# Shaping a minibinder against a DUF3822 family protein

A histidine on one of the target's helices meets side chains from two strands of the starting binder. The target is a DUF3822 family protein from a Bacteroidales bacterium, and its partner is a 66-residue minibinder.

Target sequence: MKSLVLLFQQGQFASPKRPEQSFSIETFREECRRQEIAGSQEVYLQVVYHVPHFIVLPKDIDACAVYQHHFPEIKNEDIACAQLSDKLQKIAYPKEAALEQVAEEMLPHHHLLADAYLLLNYAIKKSRKQKLLLLHRVADDLQVILAQNGQLLFANSFKATNNIEAQYFIAAVAQEYGPVENVLLGGDPALEEGIKEHFKHISRFSIPEEIQEFLHCQSQLL

Starting binder: MSRYYLILVNKKENVTLSVYEKKGDEQYLVYSETIPRKDVKKIKKVVKKLYKEYKGIEPFNDFFLF

Structure prediction before any mutation:
Amino acid sequence: MKSLVLLFQQGQFASPKRPEQSFSIETFREECRRQEIAGSQEVYLQVVYHVPHFIVLPKDIDACAVYQHHFPEIKNEDIACAQLSDKLQKIAYPKEAALEQVAEEMLPHHHLLADAYLLLNYAIKKSRKQKLLLLHRVADDLQVILAQNGQLLFANSFKATNNIEAQYFIAAVAQEYGPVENVLLGGDPALEEGIKEHFKHISRFSIPEEIQEFLHCQSQLL
Amino acid sequence: MSRYYLILVNKKENVTLSVYEKKGDEQYLVYSETIPRKDVKKIKKVVKKLYKEYKGIEPFNDFFLF
């Protein structure tokens, strides 16, 4: 079975190798037909899609109801909830209906994974022996995840229309939850310049690199 | 005994603050207010008021400074 791994952000696909070169859903359909893989049982599609908002709550809370109160424009059937790997909390986030439709139409074997869900579980794992701040910047969205000893301390998303706003939110979280030495930074590289003097160690990550580990786990669970 | 959760959602123009009360298996929305995002003084004042009014707000996903 051949694997196809893509990103989906702001309504468009991108290859992990060339994330700056996005293409439309219609271009994806045309390419699947041109390469004669439409309907193939031999191709496994994996997509990590960006979610603009998410909420993390203890697992005994109805997270979908809370999400709908804050985002009443999102239909209840378009809200997803999943338990995090710490088995203490769950995430609520919006589904990407257009992505779900085209994946179902074109490639019967597929797995669609919200970026916040992936990154929360990754941050939990990477925090087992350190306090870790994970930042992910996609367009106007800033996802901020703070974890320590395998537990989340903070997780939220912010609309930050420029890097000054993004820096403000990052500084506010760091001030509230104490000093952090280790930062993982993904997405828009422009954010690094504004924060590098405030953090001792900043490392870059890309979702393709982090996906390989989690794709293996998810394949074994299925 | 009641447990309280403060949720802050930051949108482009507004911040919505809500407090949920968890009593056993029941969940109640007990507070909700939407405040213009630029009104940082009001946001801070409301958060402080909520922490005083609702004793024992769980610290996860709670407020931080703008």

Every structure and binding verdict here is a computed prediction, not a measurement. Each mutant is built on and compared with the template, the best design so far, and its mutations carry forward only if it becomes the new template. Mutations are always in the binder.

## 1. N10D + K22I + L29Y

Problem: Asn10 lies against target Phe158 and Phe169, Lys22 hydrogen-bonds to the target's Asp60 backbone, and Leu29 touches target His69. Do you think these mutations push predicted affinity up or down?

Solution: Neither, it seems. Asp10 bonds to the target's Lys159 backbone and Tyr29 to His69, while Ile22 cannot keep lysine's bond. Gains and losses may cancel.

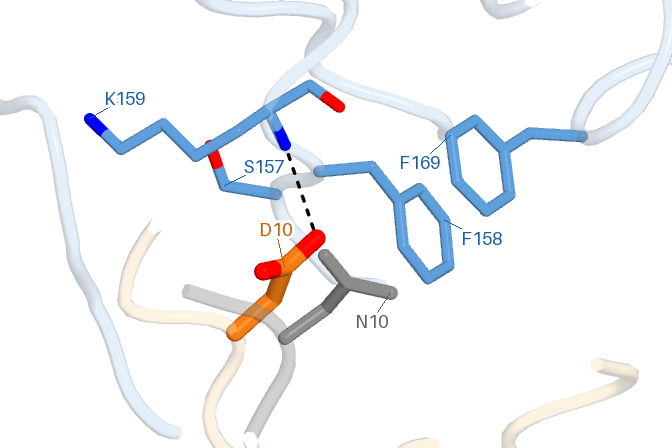
N10D, with the old side chain gray, the new one orange, and target residues including Phe158, Lys159 and Phe169 blue. Throughout, dashed lines are the polar contacts of just the one model drawn; a bond that most other predictions lack is treated as absent in the text.

## 2. K22R + R37Y

Problem: Lys22 contacts target Asp60 and Ile61, and Arg37 forms a salt bridge with target Glu165. Is this mutant predicted to bind worse than the template?

Solution: No, about the same. Arg22 pairs with target Asp60, while Tyr37 gives up the Glu165 bridge and rests on Phe169, apparently an even trade.

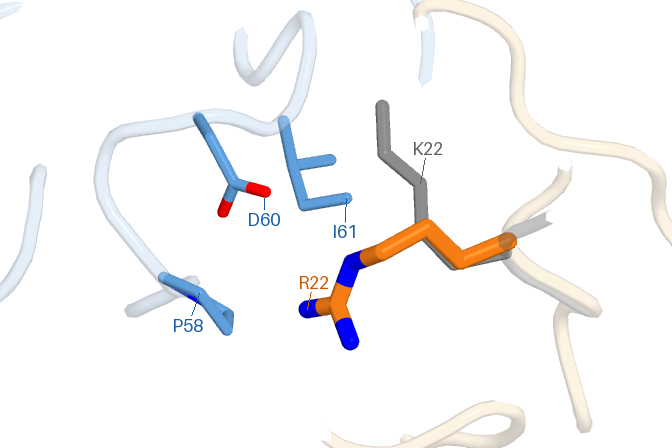
K22R beside target Pro58, Asp60 and Ile61.

## 3. Y20R

Problem: Tyr20 rests on target Val66. Following Y20R, how does predicted binding compare with the template's?

Solution: It is far worse, and the binder cannot be placed reliably. A charged, flexible arginine is probably a poor substitute for a ring against valine.

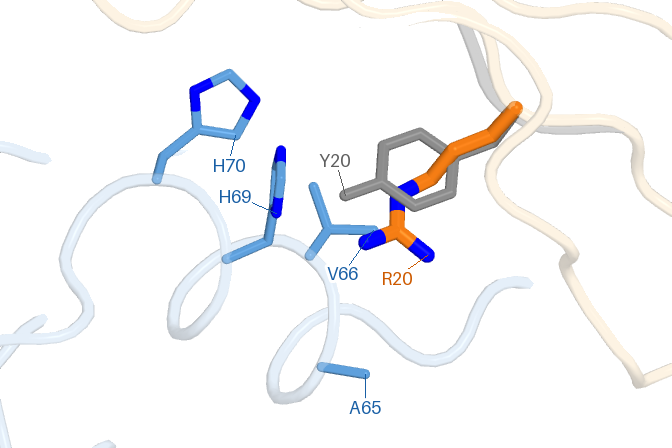
Y20R laid onto the template's pose, near target Val66, His69 and His70.

## 4. I7L + S18V + F66D

Problem: Ile7 touches target Leu57, Val66 and His70, Ser18 hydrogen-bonds to that histidine, and Phe66 meets target Tyr168 and Phe169. Would you expect modelled affinity to go up or down?

Solution: Down. The pose is too uncertain to show new contacts. Valine lacks serine's hydroxyl, but any of the three mutations could be responsible.

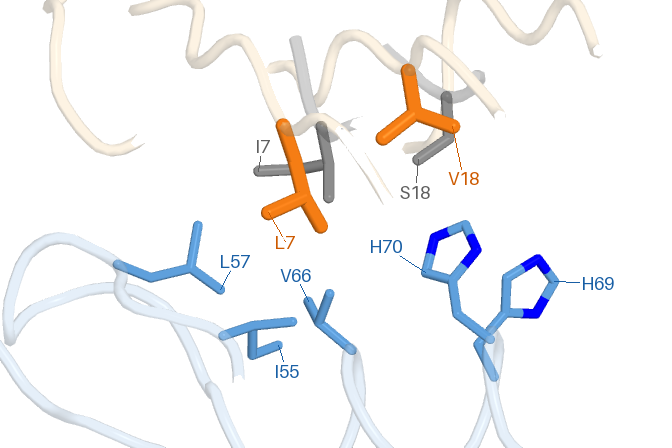
I7L and S18V with target Leu57, Val66 and His70.

## 5. N10F + F60N

Problem: Asn10 adjoins target Phe158 and Phe169, while Phe60 covers target Val56, Gln89 and Leu152. Does this exchange weaken predicted binding?

Solution: No, it strengthens it, and the mutant becomes the template. Phe10 lies against target Phe158. Asn60 makes no lasting contact, but neighboring Asn61 now bonds to target Gln89 and the Ala155 backbone. Aromatic packing, a resettled loop or both may contribute.

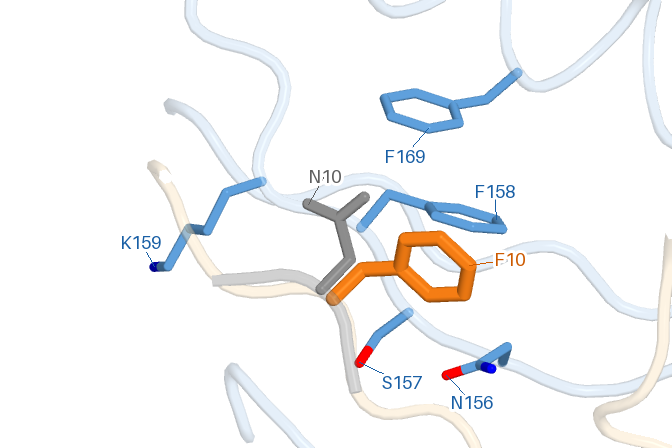
N10F near target Phe158, Lys159 and Phe169.

## 6. D62N + F63T + F64L

Problem: Binder Asp62 touches target Asn156, the Phe63 backbone bonds to target Tyr177, and Phe64 meets target Phe154, Phe158 and Ala172. With all three replaced, how does modelled binding compare?

Solution: It is better, and these mutations join the template. Asn62 hydrogen-bonds to target Val56 and Asn156, Thr63 keeps the backbone bond, and Leu64 contacts target Phe158, Ala172 and Val173. The added bonds plausibly help, though no mutation is tested alone.

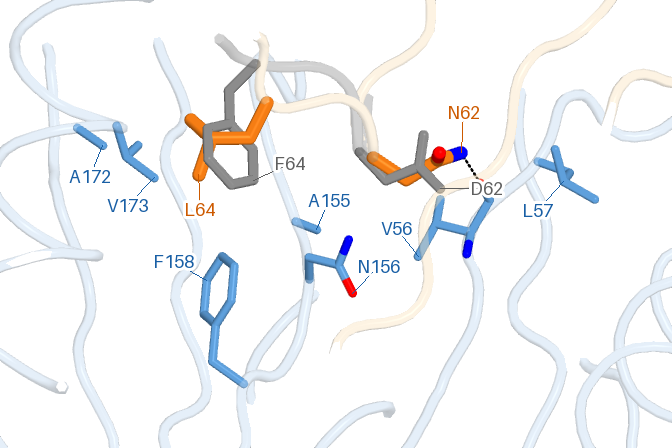
F64L and D62N with target Val56, Asn156, Phe158 and Val173.

## 7. N61Q

Problem: Asn61 bonds to target Gln89 and Ala155 and lies along Leu152, Leu153 and Phe154. In your view, does N61Q raise or lower predicted affinity?

Solution: Apparently neither. Gln61 keeps those contacts and adds a bond to the target's Leu152 backbone. Either amide seems to serve.

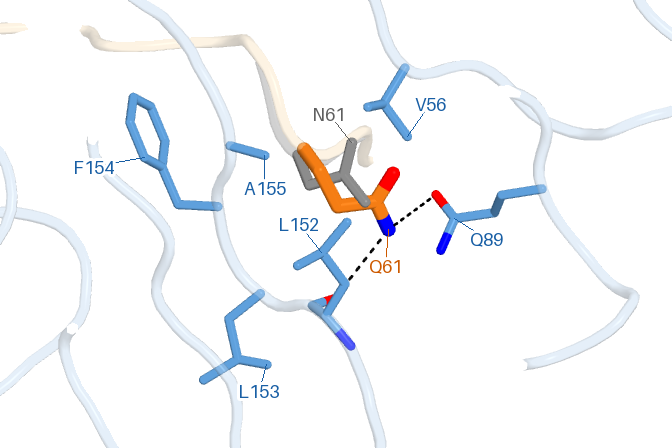
N61Q beside target Gln89, Leu152 and Ala155.

## 8. K22H

Problem: Lys22 bonds to the target's Asp60 backbone and touches Ile61. Is computed binding worse after K22H?

Solution: Yes. His22 retains both interactions, so its contacts do not explain the drop. Losing a positive charge near target Asp60 may matter, as may the lost hydrogen bond from binder Thr16 to target His70.

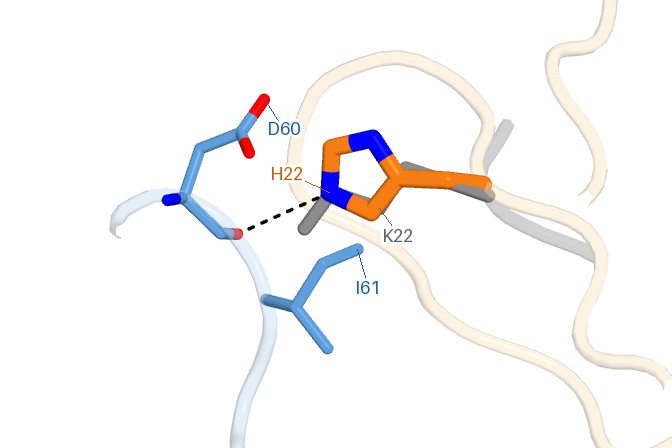
K22H beside target Asp60 and Ile61.

## 9. T16S

Problem: Thr16 hydrogen-bonds to target His70. Following T16S, how does the mutant compare with the template?

Solution: It is predicted to bind better and becomes the template. Ser16 keeps the bond, and binder Lys22 gains packing against target Asp60. Removing a methyl may let the hydroxyl settle more easily, but the contacts reveal little.

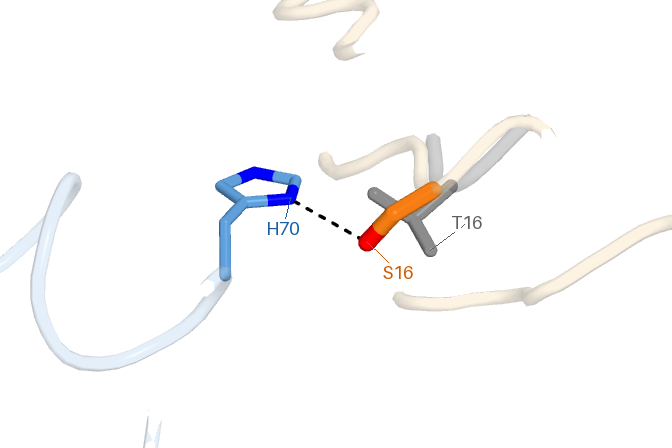
T16S beside target His70.

## 10. I7V + N61P + F66L

Problem: Ile7 sits among target Ile55, Leu57, Val66 and His70, Asn61 bonds to target Gln89, and Phe66 now only grazes target Tyr168 and Glu176. Which way would you say predicted affinity moves?

Solution: Neither way, it seems. Val7 keeps the same neighbors, and Leu66 has no stable partner. Pro61 loses the Gln89 bond but touches target Val56 and preserves the backbone bond to Ala155, which may suffice.

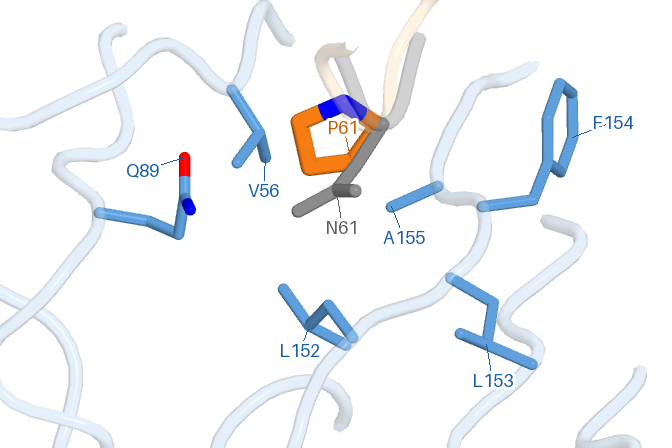
N61P with target Val56, Gln89 and Ala155.

## 11. K12L + N62S + L64I

Problem: Lys12 touches target Lys159, Asn62 bonds to target Val56 and Asn156, and Leu64 meets target Phe154, Phe158, Ala172 and Val173. Is this mutant a worse binder in the prediction?

Solution: No, it is about equal. Leu12 still touches Lys159, Ser62 loses the Val56 bond, and Ile64 loses Ala172. Those two contacts appear dispensable in this combination.

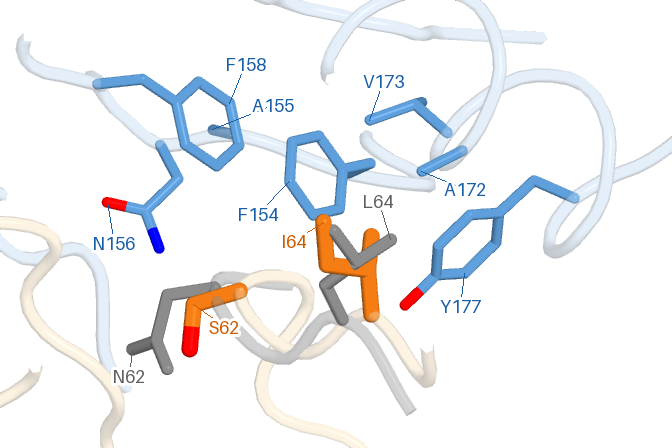
L64I and N62S with target Phe154, Asn156, Phe158 and Val173.

## 12. L8I

Problem: Leu8 bonds through its backbone to target Asn156. After L8I, how does predicted binding compare?

Solution: It is comparable. Ile8 makes the same bond, which presumably depends little on where the side chain branches.

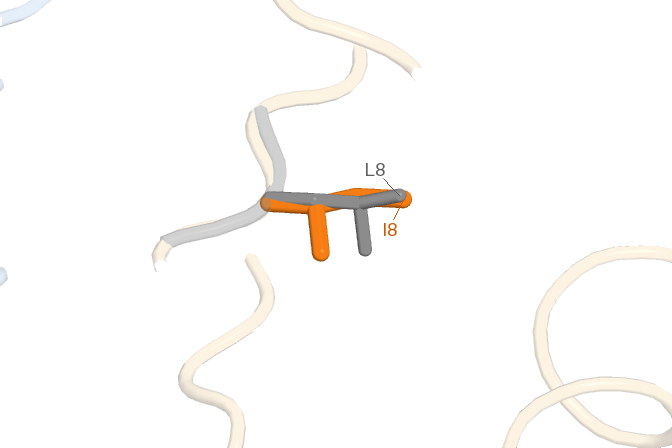
L8I, with no target residue near enough to draw.

## 13. Y20W

Problem: Tyr20 lies on target Val66. Would you guess that Y20W sends modelled affinity up or down?

Solution: Seemingly neither. Trp20 keeps that contact and also reaches target His69. Set beside Y20R, this suggests that a ring suits the position, while extra size adds little.

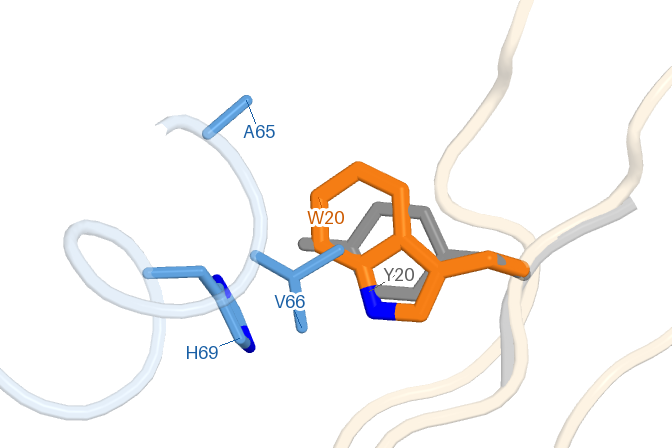
Y20W near target Ala65, Val66 and His69.

## 14. I7W + L17F + S32E

Problem: Ile7 contacts target Ile55, Leu57, Val66 and His70, Leu17 skims that histidine, and Ser32 bonds to target His69. Does this mutant fall below the template in predicted binding?

Solution: Yes, far below. Trp7 loses Val66 and Phe17 finds no steady partner, although Glu32 keeps the His69 bond. Binder Arg3, Ser16 and Asn62 each lose a polar interaction, perhaps because bulky tryptophan shifts the interface.

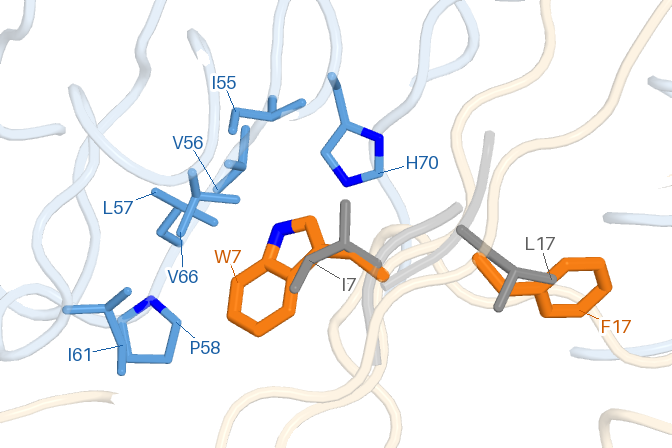
I7W and L17F with target Ile55, Leu57, Val66 and His70.

## 15. I7L + L17I

Problem: Ile7 nestles among target Ile55, Leu57, Val66 and His70, and Leu17 scarcely reaches His70. Following this swap of isomers, how does computed binding compare?

Solution: It is far worse. Leu7 loses Leu57 and Val66, Ile17 has no lasting contact, and binder Phe10 loses a backbone bond to target Lys159. Since valine is tolerated in mutant 10, position 7 may need beta branching, although L17I could share the blame.

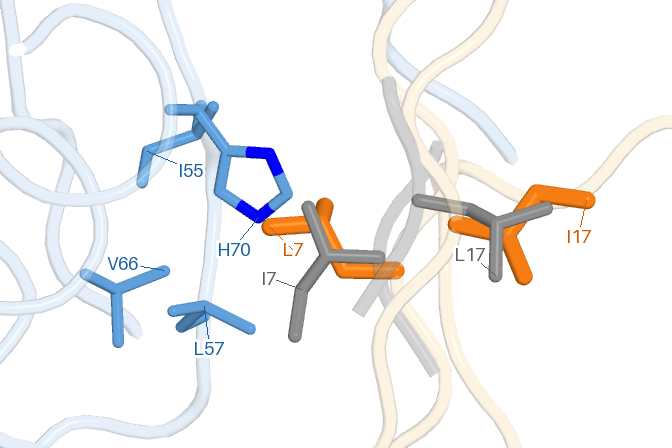
I7L and L17I with target Ile55, Leu57, Val66 and His70.

## 16. F10N + N61D + F66Q

Problem: Phe10 meets target Phe158, Lys159 and Phe169, Asn61 bonds to target Gln89, and Phe66 brushes target Tyr168 and Glu176. What is your call on predicted affinity, up or down?

Solution: Down. Asn10 bonds to target His53 and Ser157 but loses Phe169 and the Lys159 backbone bond. Asp61 loses Gln89, and Gln66 holds no steady contact. The losses at positions 10 and 61 probably outweigh the new bonds.

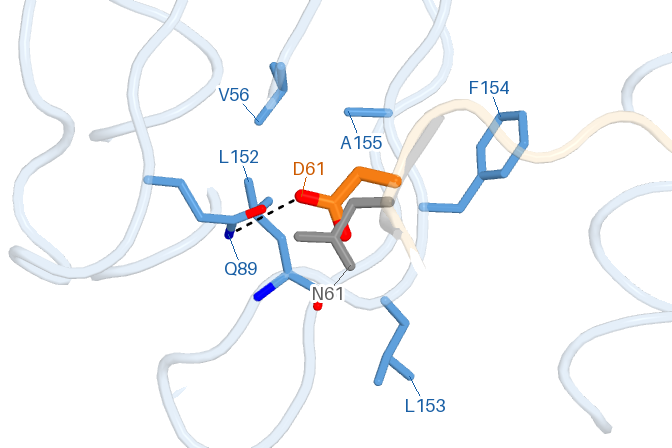
N61D with target Val56, Gln89, Phe154 and Ala155.

## 17. I7F + L8Y + S18L

Problem: Ile7 touches target Ile55, Leu57, Val66 and His70, the Leu8 backbone bonds to target Asn156, and Ser18 bonds to His70. Is modelled binding worse with these larger residues?

Solution: Yes, much worse. Phe7 trades target Ile55 and His70 for Pro58, Tyr8 only grazes Asn156, and Leu18 touches His70 without bonding. Binder Ser16 also loses its bond to that histidine. Added bulk likely displaces the strands.

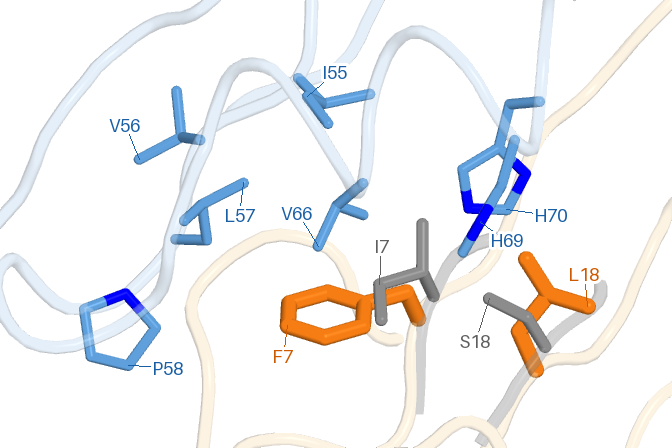
I7F and S18L with target Leu57, Pro58, Val66 and His70.

## What this target wants

The best design is mutant 9, carrying N10F + T16S + F60N + D62N + F63T + F64L. It is predicted to bind far better than the start, with a confidently modelled interface.

Final binder: MSRYYLILVFKKENVSLSVYEKKGDEQYLVYSETIPRKDVKKIKKVVKKLYKEYKGIEPNNNTLLF

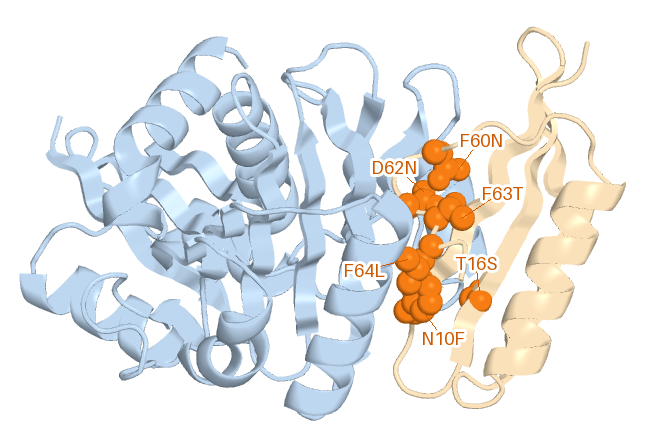
The final complex, with the target pale blue, the binder pale orange, and side chains that differ from the start as orange spheres.

On the binder's strands, the predictions favor a compact, beta-branched residue at 7, phenylalanine at 10 against target Phe158 and Phe169, and an aromatic ring at 20 over target Val66. They favor serines at 16 and 18 for bonding to target His70, and lysine over histidine at 22, although arginine and isoleucine are tolerated there alongside other mutations.

In the binder's terminal loop, they favor an amide at 61 near target Gln89 (proline also passes in combination), a small neutral polar residue at 62, and leucine or isoleucine at 64 against target Phe154, Phe158 and Val173.

The predictions argue against arginine at 20 and against leucine or large aromatics at 7. Position 7 is never mutated alone, but every mutant with one of those residues there is predicted to bind worse.